Minibinder variants against primosomal replication protein N

The starting design is a 94-residue minibinder that lies against a bacterial target, primosomal replication protein N. All structures and outcomes here are computational predictions, and no binding has been measured.

Target sequence: MNRLQLTASVVERAAVRYTPAGVPIASATLQHRTEVVEAGIPRQVEMTIEAVAAGDASGRLEQCELGVETLFTGFLAKKSRNARTLVFHITALQDIGKD

Starting design: SEKRFEALVKRLKARAEKVLEKQKAKGKLKSFKISLKPKKDDDGGVDEYVLEMILQNAKDGSIKRVIVDFPAADDDDERAEIESEFDAFLKKFQ

The two are predicted to dock like this:
Amino acid sequence: MNRLQLTASVVERAAVRYTPAGVPIASATLQHRTEVVEAGIPRQVEMTIEAVAAGDASGRLEQCELGVETLFTGFLAKKSRNARTLVFHITALQDIGKD
Amino acid sequence: SEKRFEALVKRLKARAEKVLEKQKAKGKLKSFKISLKPKKDDDGGVDEYVLEMILQNAKDGSIKRVIVDFPAADDDDERAEIESEFDAFLKKFQ
């Protein structure tokens, strides 16, 4: 099982790219800010994560309004075979409202 | 290997250029630019090749930028699949 759900907002987008098959790949930087409890201790979490979305999901990612909190579902994978950096591959998203 | 993958993507760039030249000759493109560049990983190895096609529509002069990523392919089956997929993608330009 490799599944991640993350509430976040899109803060930056890059130009759409294509696979050799012509599948569109949208990419974005997501900003995440929340409070979690870890070992009984409240902790603030604030981070950015690089995300990509392919095919139908690419269109949905491109339509996200910047700064609007959204629930993203997907999986984590390496940026490339030899990279240590991870990329969040978005497969679904849900609008959870605005400020 | 890396050299075989490089040779493949160079051939695919040449095929794409030939397709675009035909589209220009038919009057569908006013101009185009095509480039192929390696993209290296943090360790200096080639992670992928990036093909960029900048296409100017002959009717309205609008510019479309198409960027295709070719991830490194280590074996013959992977390279053959990439070649087949991209040849099919190129038919959209014909």

The binder's third strand pairs with a target strand, with Ile67 and Asp69 making backbone hydrogen bonds to the target's Tyr18. Asp69 also forms a salt bridge with target Arg17, while Val66 and Val68 lie against Tyr18. The binder's Phe70, Pro71, Ile82 and Phe86 gather around target Pro20, and Glu85 and Phe89, on the second helix, cover the adjoining turn. Binder loop residues Asp41, Asp47 and Asp74 reach target Asn82, Ser80 and Arg81, respectively. Each variant is built on the incumbent, the best design so far, and compared with it.

1. D69Y with E78G ranks about the same, so the starting design stays. On the binder's third strand, Tyr69 gives up the salt bridge but keeps the backbone pairing and spreads over target Arg17, Tyr18, Thr19 and Ile25. Binder Glu48 takes up Arg17, although the like-charged Lys39 also comes close. Broader packing and a replacement bridge may offset the loss. Helix position 78 has no lasting target contact either way.

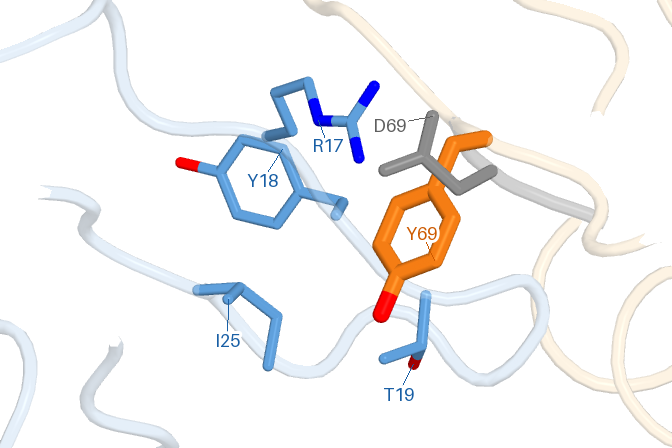
D69Y beside target Arg17, Tyr18, Thr19 and Ile25, with the old side chain gray, the new one orange and the target blue. Throughout, dashed lines are the polar contacts of just the one model drawn; the text follows the consensus of the predictions, so the two can differ.

2. E85D with F89Y ranks better and becomes the incumbent. On the second helix, the shorter Asp85 still meets target Ala21, and Tyr89 covers Ala21 and Gly22 as the phenylalanine did. A hydroxyl may suit this edge of the interface, but the contacts do not explain the gain or assign it to either swap.

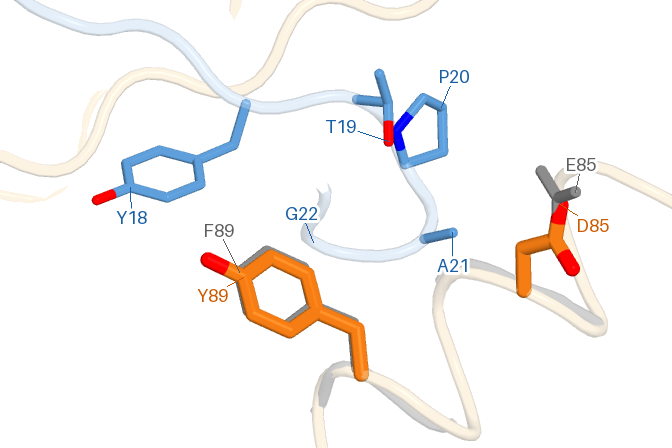
F89Y and E85D with target residues Tyr18 through Gly22.

3. The combination D42M, D43N, F70I and Y89Q ranks worse and is dropped. Binder loop residues Met42 and Asn43 only graze the target around Asn82. Ile70 still meets target Pro20, and Gln89 still meets Ala21 and Gly22. Smaller, nonaromatic side chains may cover the turn less well, though the loop also loses negative charge.

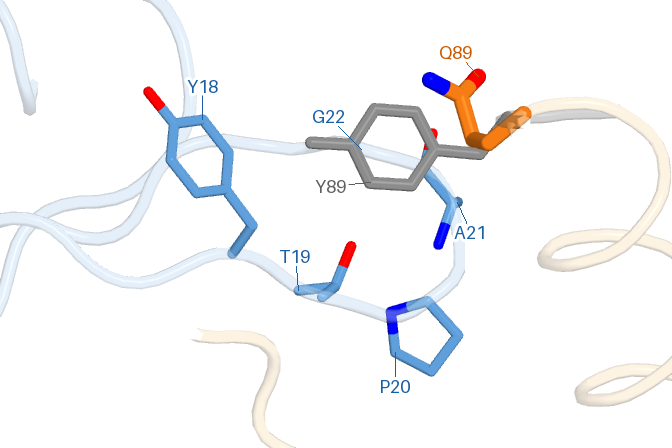
Y89Q with target residues Tyr18 through Gly22.

4. R65V and D74Q leave the ranking essentially unchanged, and the incumbent stands. Val65, on the binder's third strand, loses a faint contact with target Ala15. In the loop, Gln74 rests against target Arg81 without the aspartate's salt bridge, suggesting that this charge pair is dispensable.

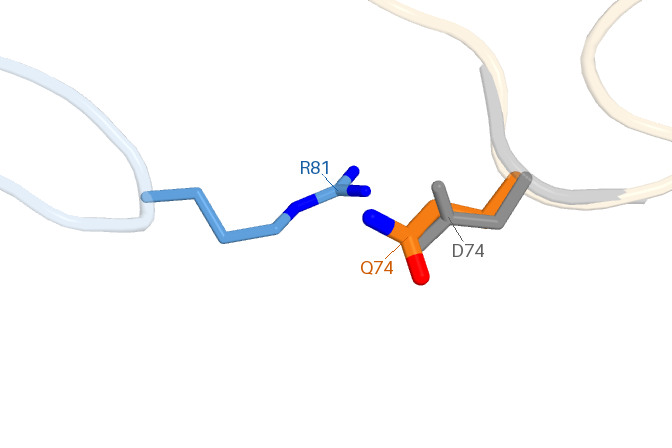
D74Q beside target Arg81.

5. With D47Q, V50Y, P71I and F86W, the design ranks worse and is set aside. Binder Gln47 touches target Ser80 but loses the hydrogen bond, and Ile71 no longer reaches Pro20. The bulkier Trp86 stays on Pro20, while Tyr50, on the second strand, leans more fully on target Arg17. The lost contacts or crowding by tryptophan could be responsible.

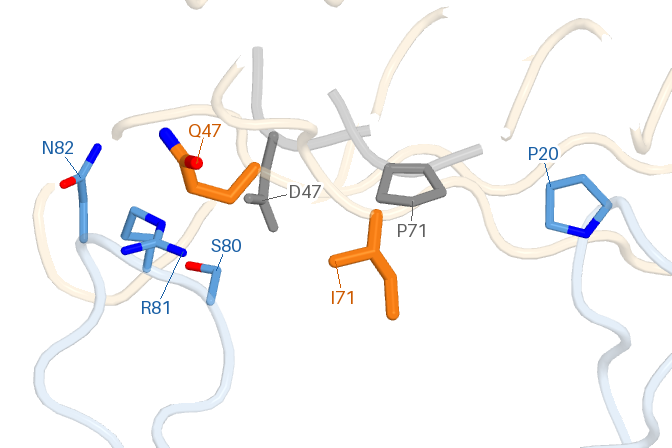
D47Q and P71I with target Pro20, Ser80, Arg81 and Asn82.

6. I67E, D69G, E78I and Y89F together rank worse and are not kept. The strand pairing survives, and binder Glu67 still lies against target Arg17, but Gly69 has no side chain to offer it. Ile78 loses the salt bridge that Glu78 makes to target Arg81 in the incumbent, while Phe89 covers the same residues as tyrosine. Binder Glu48 pairs with Arg17, apparently without making up the losses.

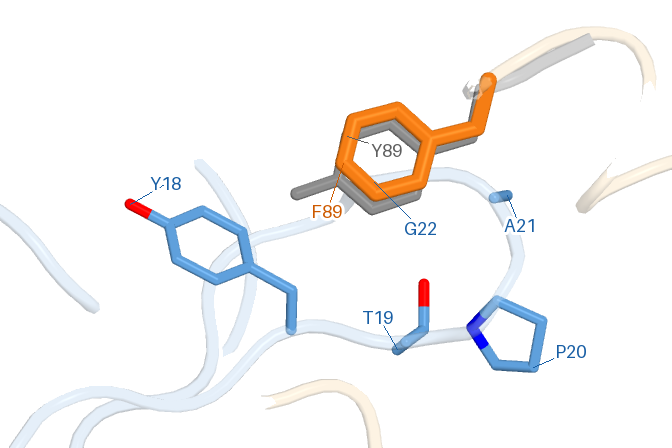
Y89F with target residues Tyr18 through Gly22.

7. A variant carrying D69Y, D74Q, D85F and Y89S ranks level with the incumbent, which stays. Binder Tyr69 again spreads from target Arg17 to Ile25, Glu48 bridges to Arg17, and Gln74 rests on Arg81. On the helix, Phe85 covers target Pro20 and Ala21, and Ser89 hydrogen bonds to their backbone, though binder Pro71 slips off Pro20. These exchanges seem to balance, so position 89 need not always be aromatic.

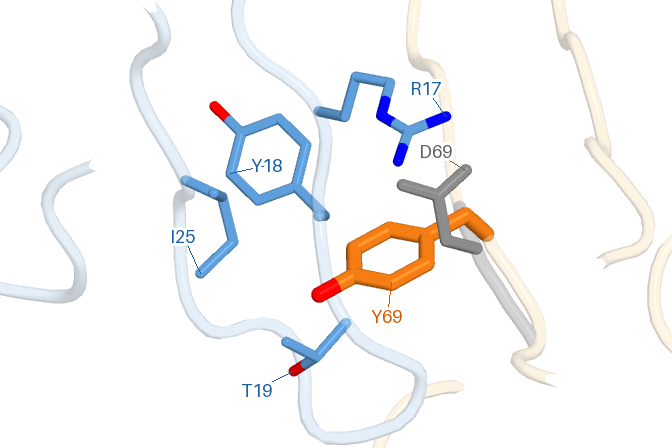
D69Y beside target Arg17, Tyr18, Thr19 and Ile25.

8. D43K plus D69E ranks worse and is discarded. Binder Glu69 keeps the aspartate's contacts, including the bridge to target Arg17, and loop position 43 stays clear of the target, so the contacts offer no explanation. The extra flexibility of glutamate, or a positive charge facing an arginine-rich target, might carry a cost.

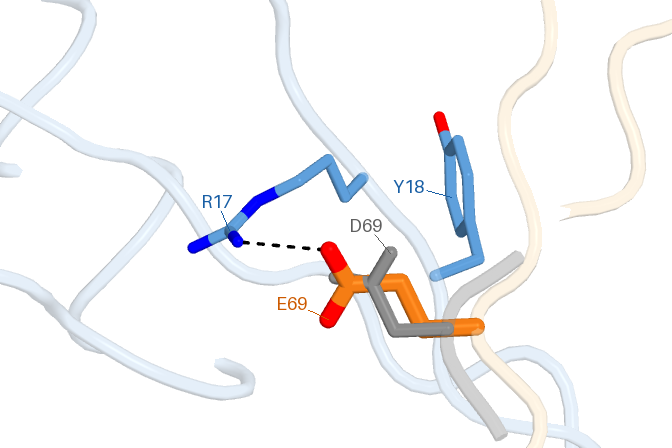
D69E beside target Arg17 and Tyr18.

9. The swaps D41N, V68Y, A72D and F86I rank far worse and go no further. The variant cannot be placed reliably on the target. In the incumbent, Asp41 hydrogen bonds to target Asn82, Val68 lies on Tyr18, Ala72 brushes Arg81 and Phe86 meets Pro20. Enlarging position 68 while shrinking 86 plausibly spoils the hydrophobic fit.

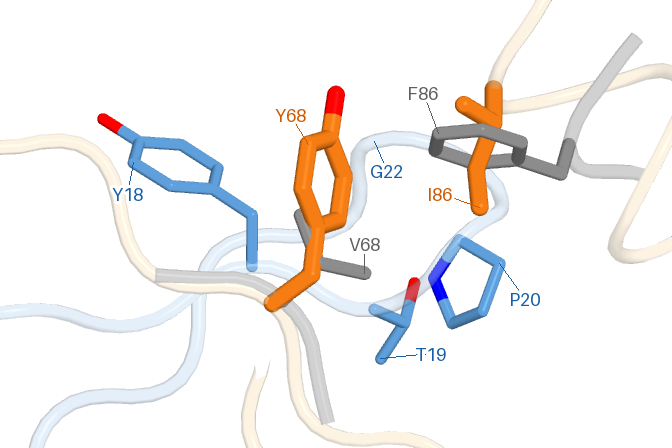
V68Y and F86I with target Tyr18, Thr19, Pro20 and Gly22.

10. D74L with F86L also ranks far worse, leaving the incumbent in place. No dependable binding arrangement emerges. The swaps remove the binder's Asp74 bridge to target Arg81 and its Phe86 ring against Pro20. Since glutamine is tolerated at 74, suspicion falls on 86, where leucine cannot offer proline a flat aromatic face.

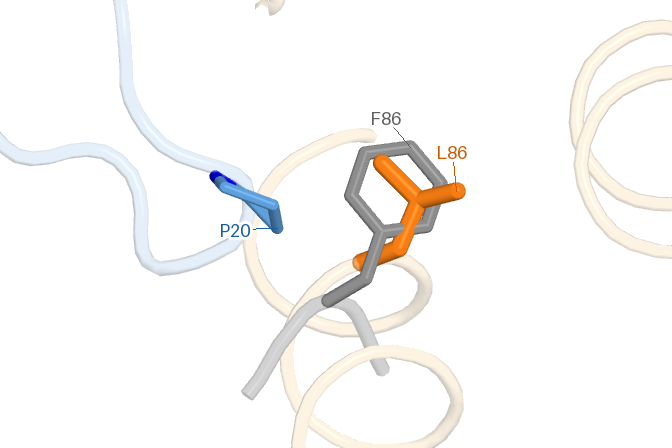
F86L beside target Pro20.

11. V50A and A72L make no appreciable difference to the ranking and are not carried forward. Binder Ala50 grazes target Arg17 as valine did, and loop residue Leu72 gains a hydrogen bond to target Arg81 through its backbone, which needs no particular side chain. Binder Lys39 approaches Arg17, perhaps offsetting that gain.

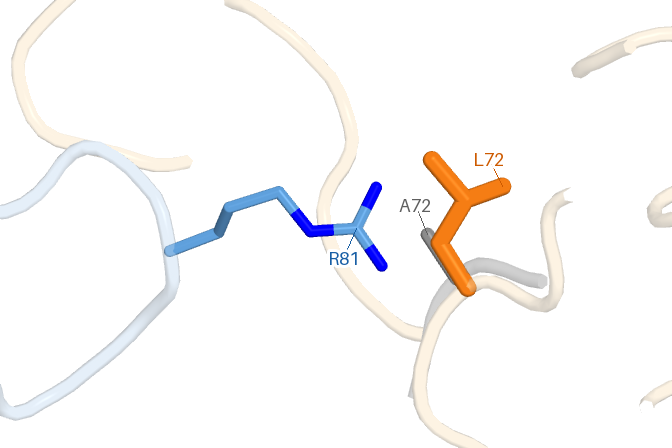
A72L beside target Arg81.

12. Pairing D69G with E78G gives a variant that ranks far worse and is rejected. Binder Gly69 keeps only its backbone bond to target Tyr18, and both Glu78 and Asp74 lose their bridges to Arg81, although Glu48 picks up Arg17. Variant 1 tolerates Gly78 alongside Tyr69, albeit on the starting design, which points toward the bare position 69. Glycines may also loosen both strand and helix.

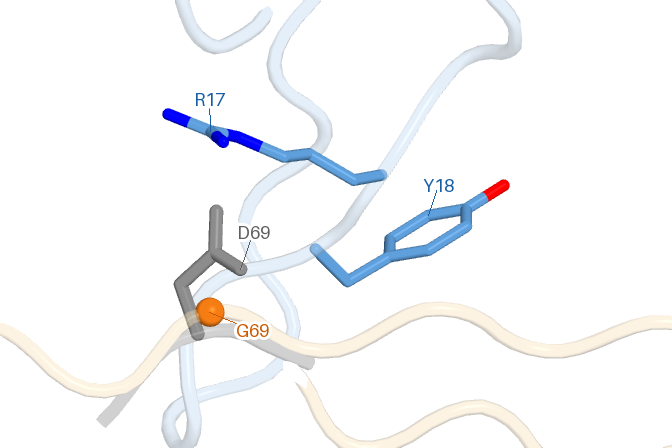
D69G beside target Arg17 and Tyr18.

13. F70Y, D74E, F86Y and Y89R rank far worse as a set, and the incumbent holds. The variant's position on the target is too uncertain to read contacts. The binder's Phe70 and Phe86 both meet target Pro20, so added hydroxyls may intrude on a snug nonpolar site. Effects of Glu74, or of Arg89 replacing the ring over the turn, cannot be separated out.

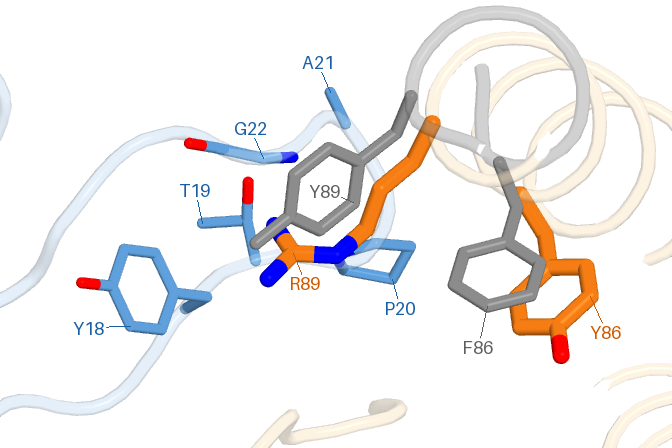
Y89R and F86Y with target residues Tyr18 through Gly22.

14. With D41P, D42M, D85N and F86K, the ranking is far worse and the swaps are abandoned. Again the prediction settles on no trustworthy placement. Binder Lys86 puts a charge where a ring met target Pro20, a likely liability, and Pro41 cannot supply the aspartate's hydrogen bond to target Asn82.

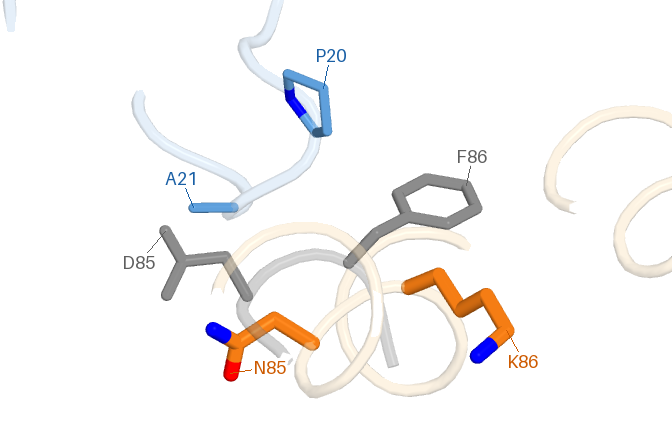
D85N and F86K with target Pro20 and Ala21.

15. D42E with V50P ranks worse and is not retained. The binder's longer Glu42 just reaches target Arg84 and Thr85, while Pro50 keeps a slight contact with Arg17. Proline lacks a backbone amide hydrogen and may distort the binder's second strand, a cost these contacts would not reveal.

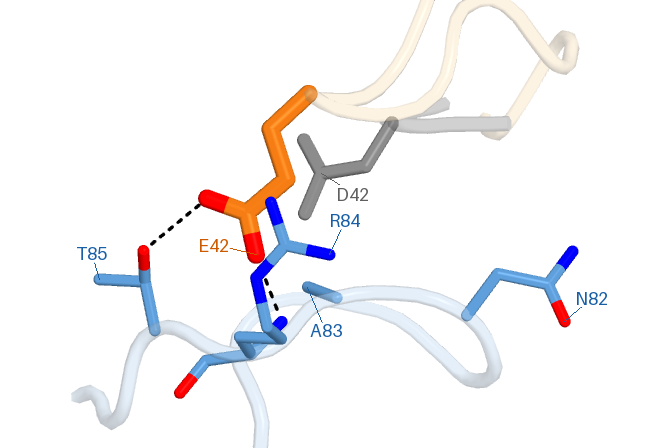
D42E with target residues Asn82 through Thr85.

16. A25K, D42E, V50A and D77A together rank better, giving a new incumbent. Binder Glu42 now settles against target Ala83 and Arg84, forms a salt bridge with Arg84, and hydrogen bonds to Thr85 and the backbone of both Arg84 and Thr85. Binder Asp43 also bridges to Arg84, and Asp47 switches from target Ser80 to Asn82. Helix positions 25 and 77 stay off the target, Ala50 still grazes Arg17, and Lys39 sits near that arginine. The loop network probably explains the gain, but variant 15 shows that Glu42 does not guarantee it.

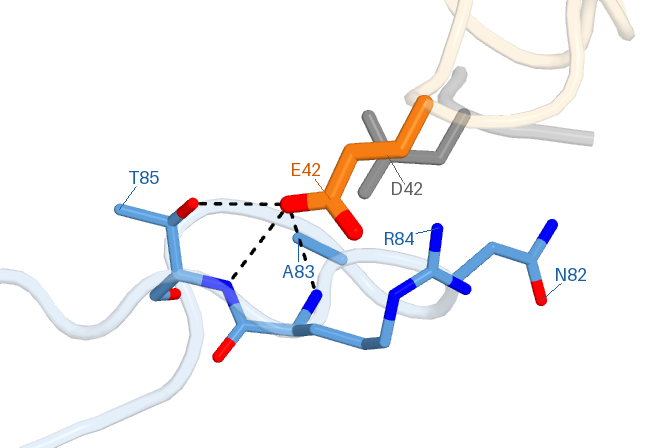
D42E with target residues Asn82 through Thr85.

17. D47S with F86V ranks far worse and is not adopted. Binder Ser47 loses the hydrogen bond to target Asn82. Val86 still touches Pro20 but lacks the backbone hydrogen bond that Phe86 makes in the incumbent. Binder Glu42 and Asp43 also lose their bridges to Arg84, so both contact patches appear weakened.

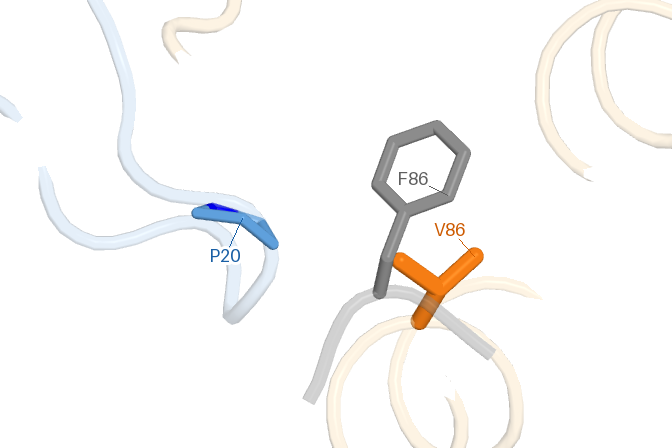
F86V beside target Pro20.

The best design overall is variant 16, which ranks better than the start and has a confidently predicted interface. It carries A25K, D42E, V50A, D77A, E85D and F89Y.

Final design: SEKRFEALVKRLKARAEKVLEKQKKKGKLKSFKISLKPKKDEDGGVDEYALEMILQNAKDGSIKRVIVDFPAADDDAERAEIESDFDAYLKKFQ

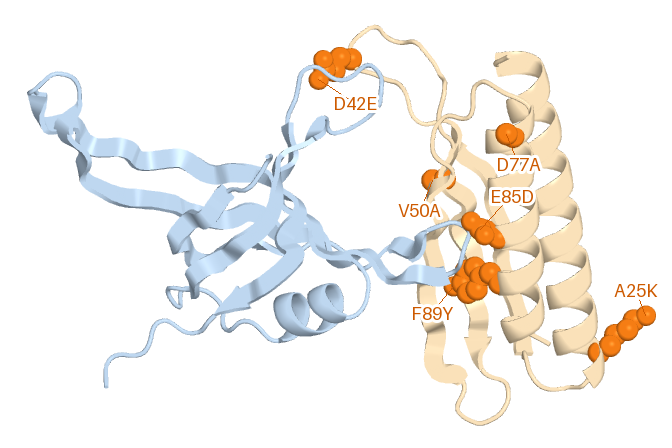
The final complex, with the target pale blue, the binder pale orange and side chains that differ from the start as orange spheres.

The predictions favor a binder that pairs its strand with target Tyr18 through positions 67 and 69, with valines at 66 and 68 against that tyrosine. Position 69 accepts aspartate or tyrosine against target Arg17, whereas variants with glycine or glutamate rank worse. Around target Pro20, they favor keeping Phe70, Pro71, Ile82 and especially Phe86. Every variant that replaces Phe86 ranks worse, usually by far, though none changes it alone. Asp85 with Tyr89 is the preferred pair over the turn, with some room for alternatives.

Facing the target loop from Ser80 to Thr85, the predictions favor acidic side chains: Glu42 and Asp43 for Arg84, and Asp47 for Asn82. Asp74 and Glu78 meet Arg81, although glutamine serves at 74. The changes to avoid are small, charged or hydroxyl-bearing replacements for Phe86, and glycine or proline at the strand positions tested.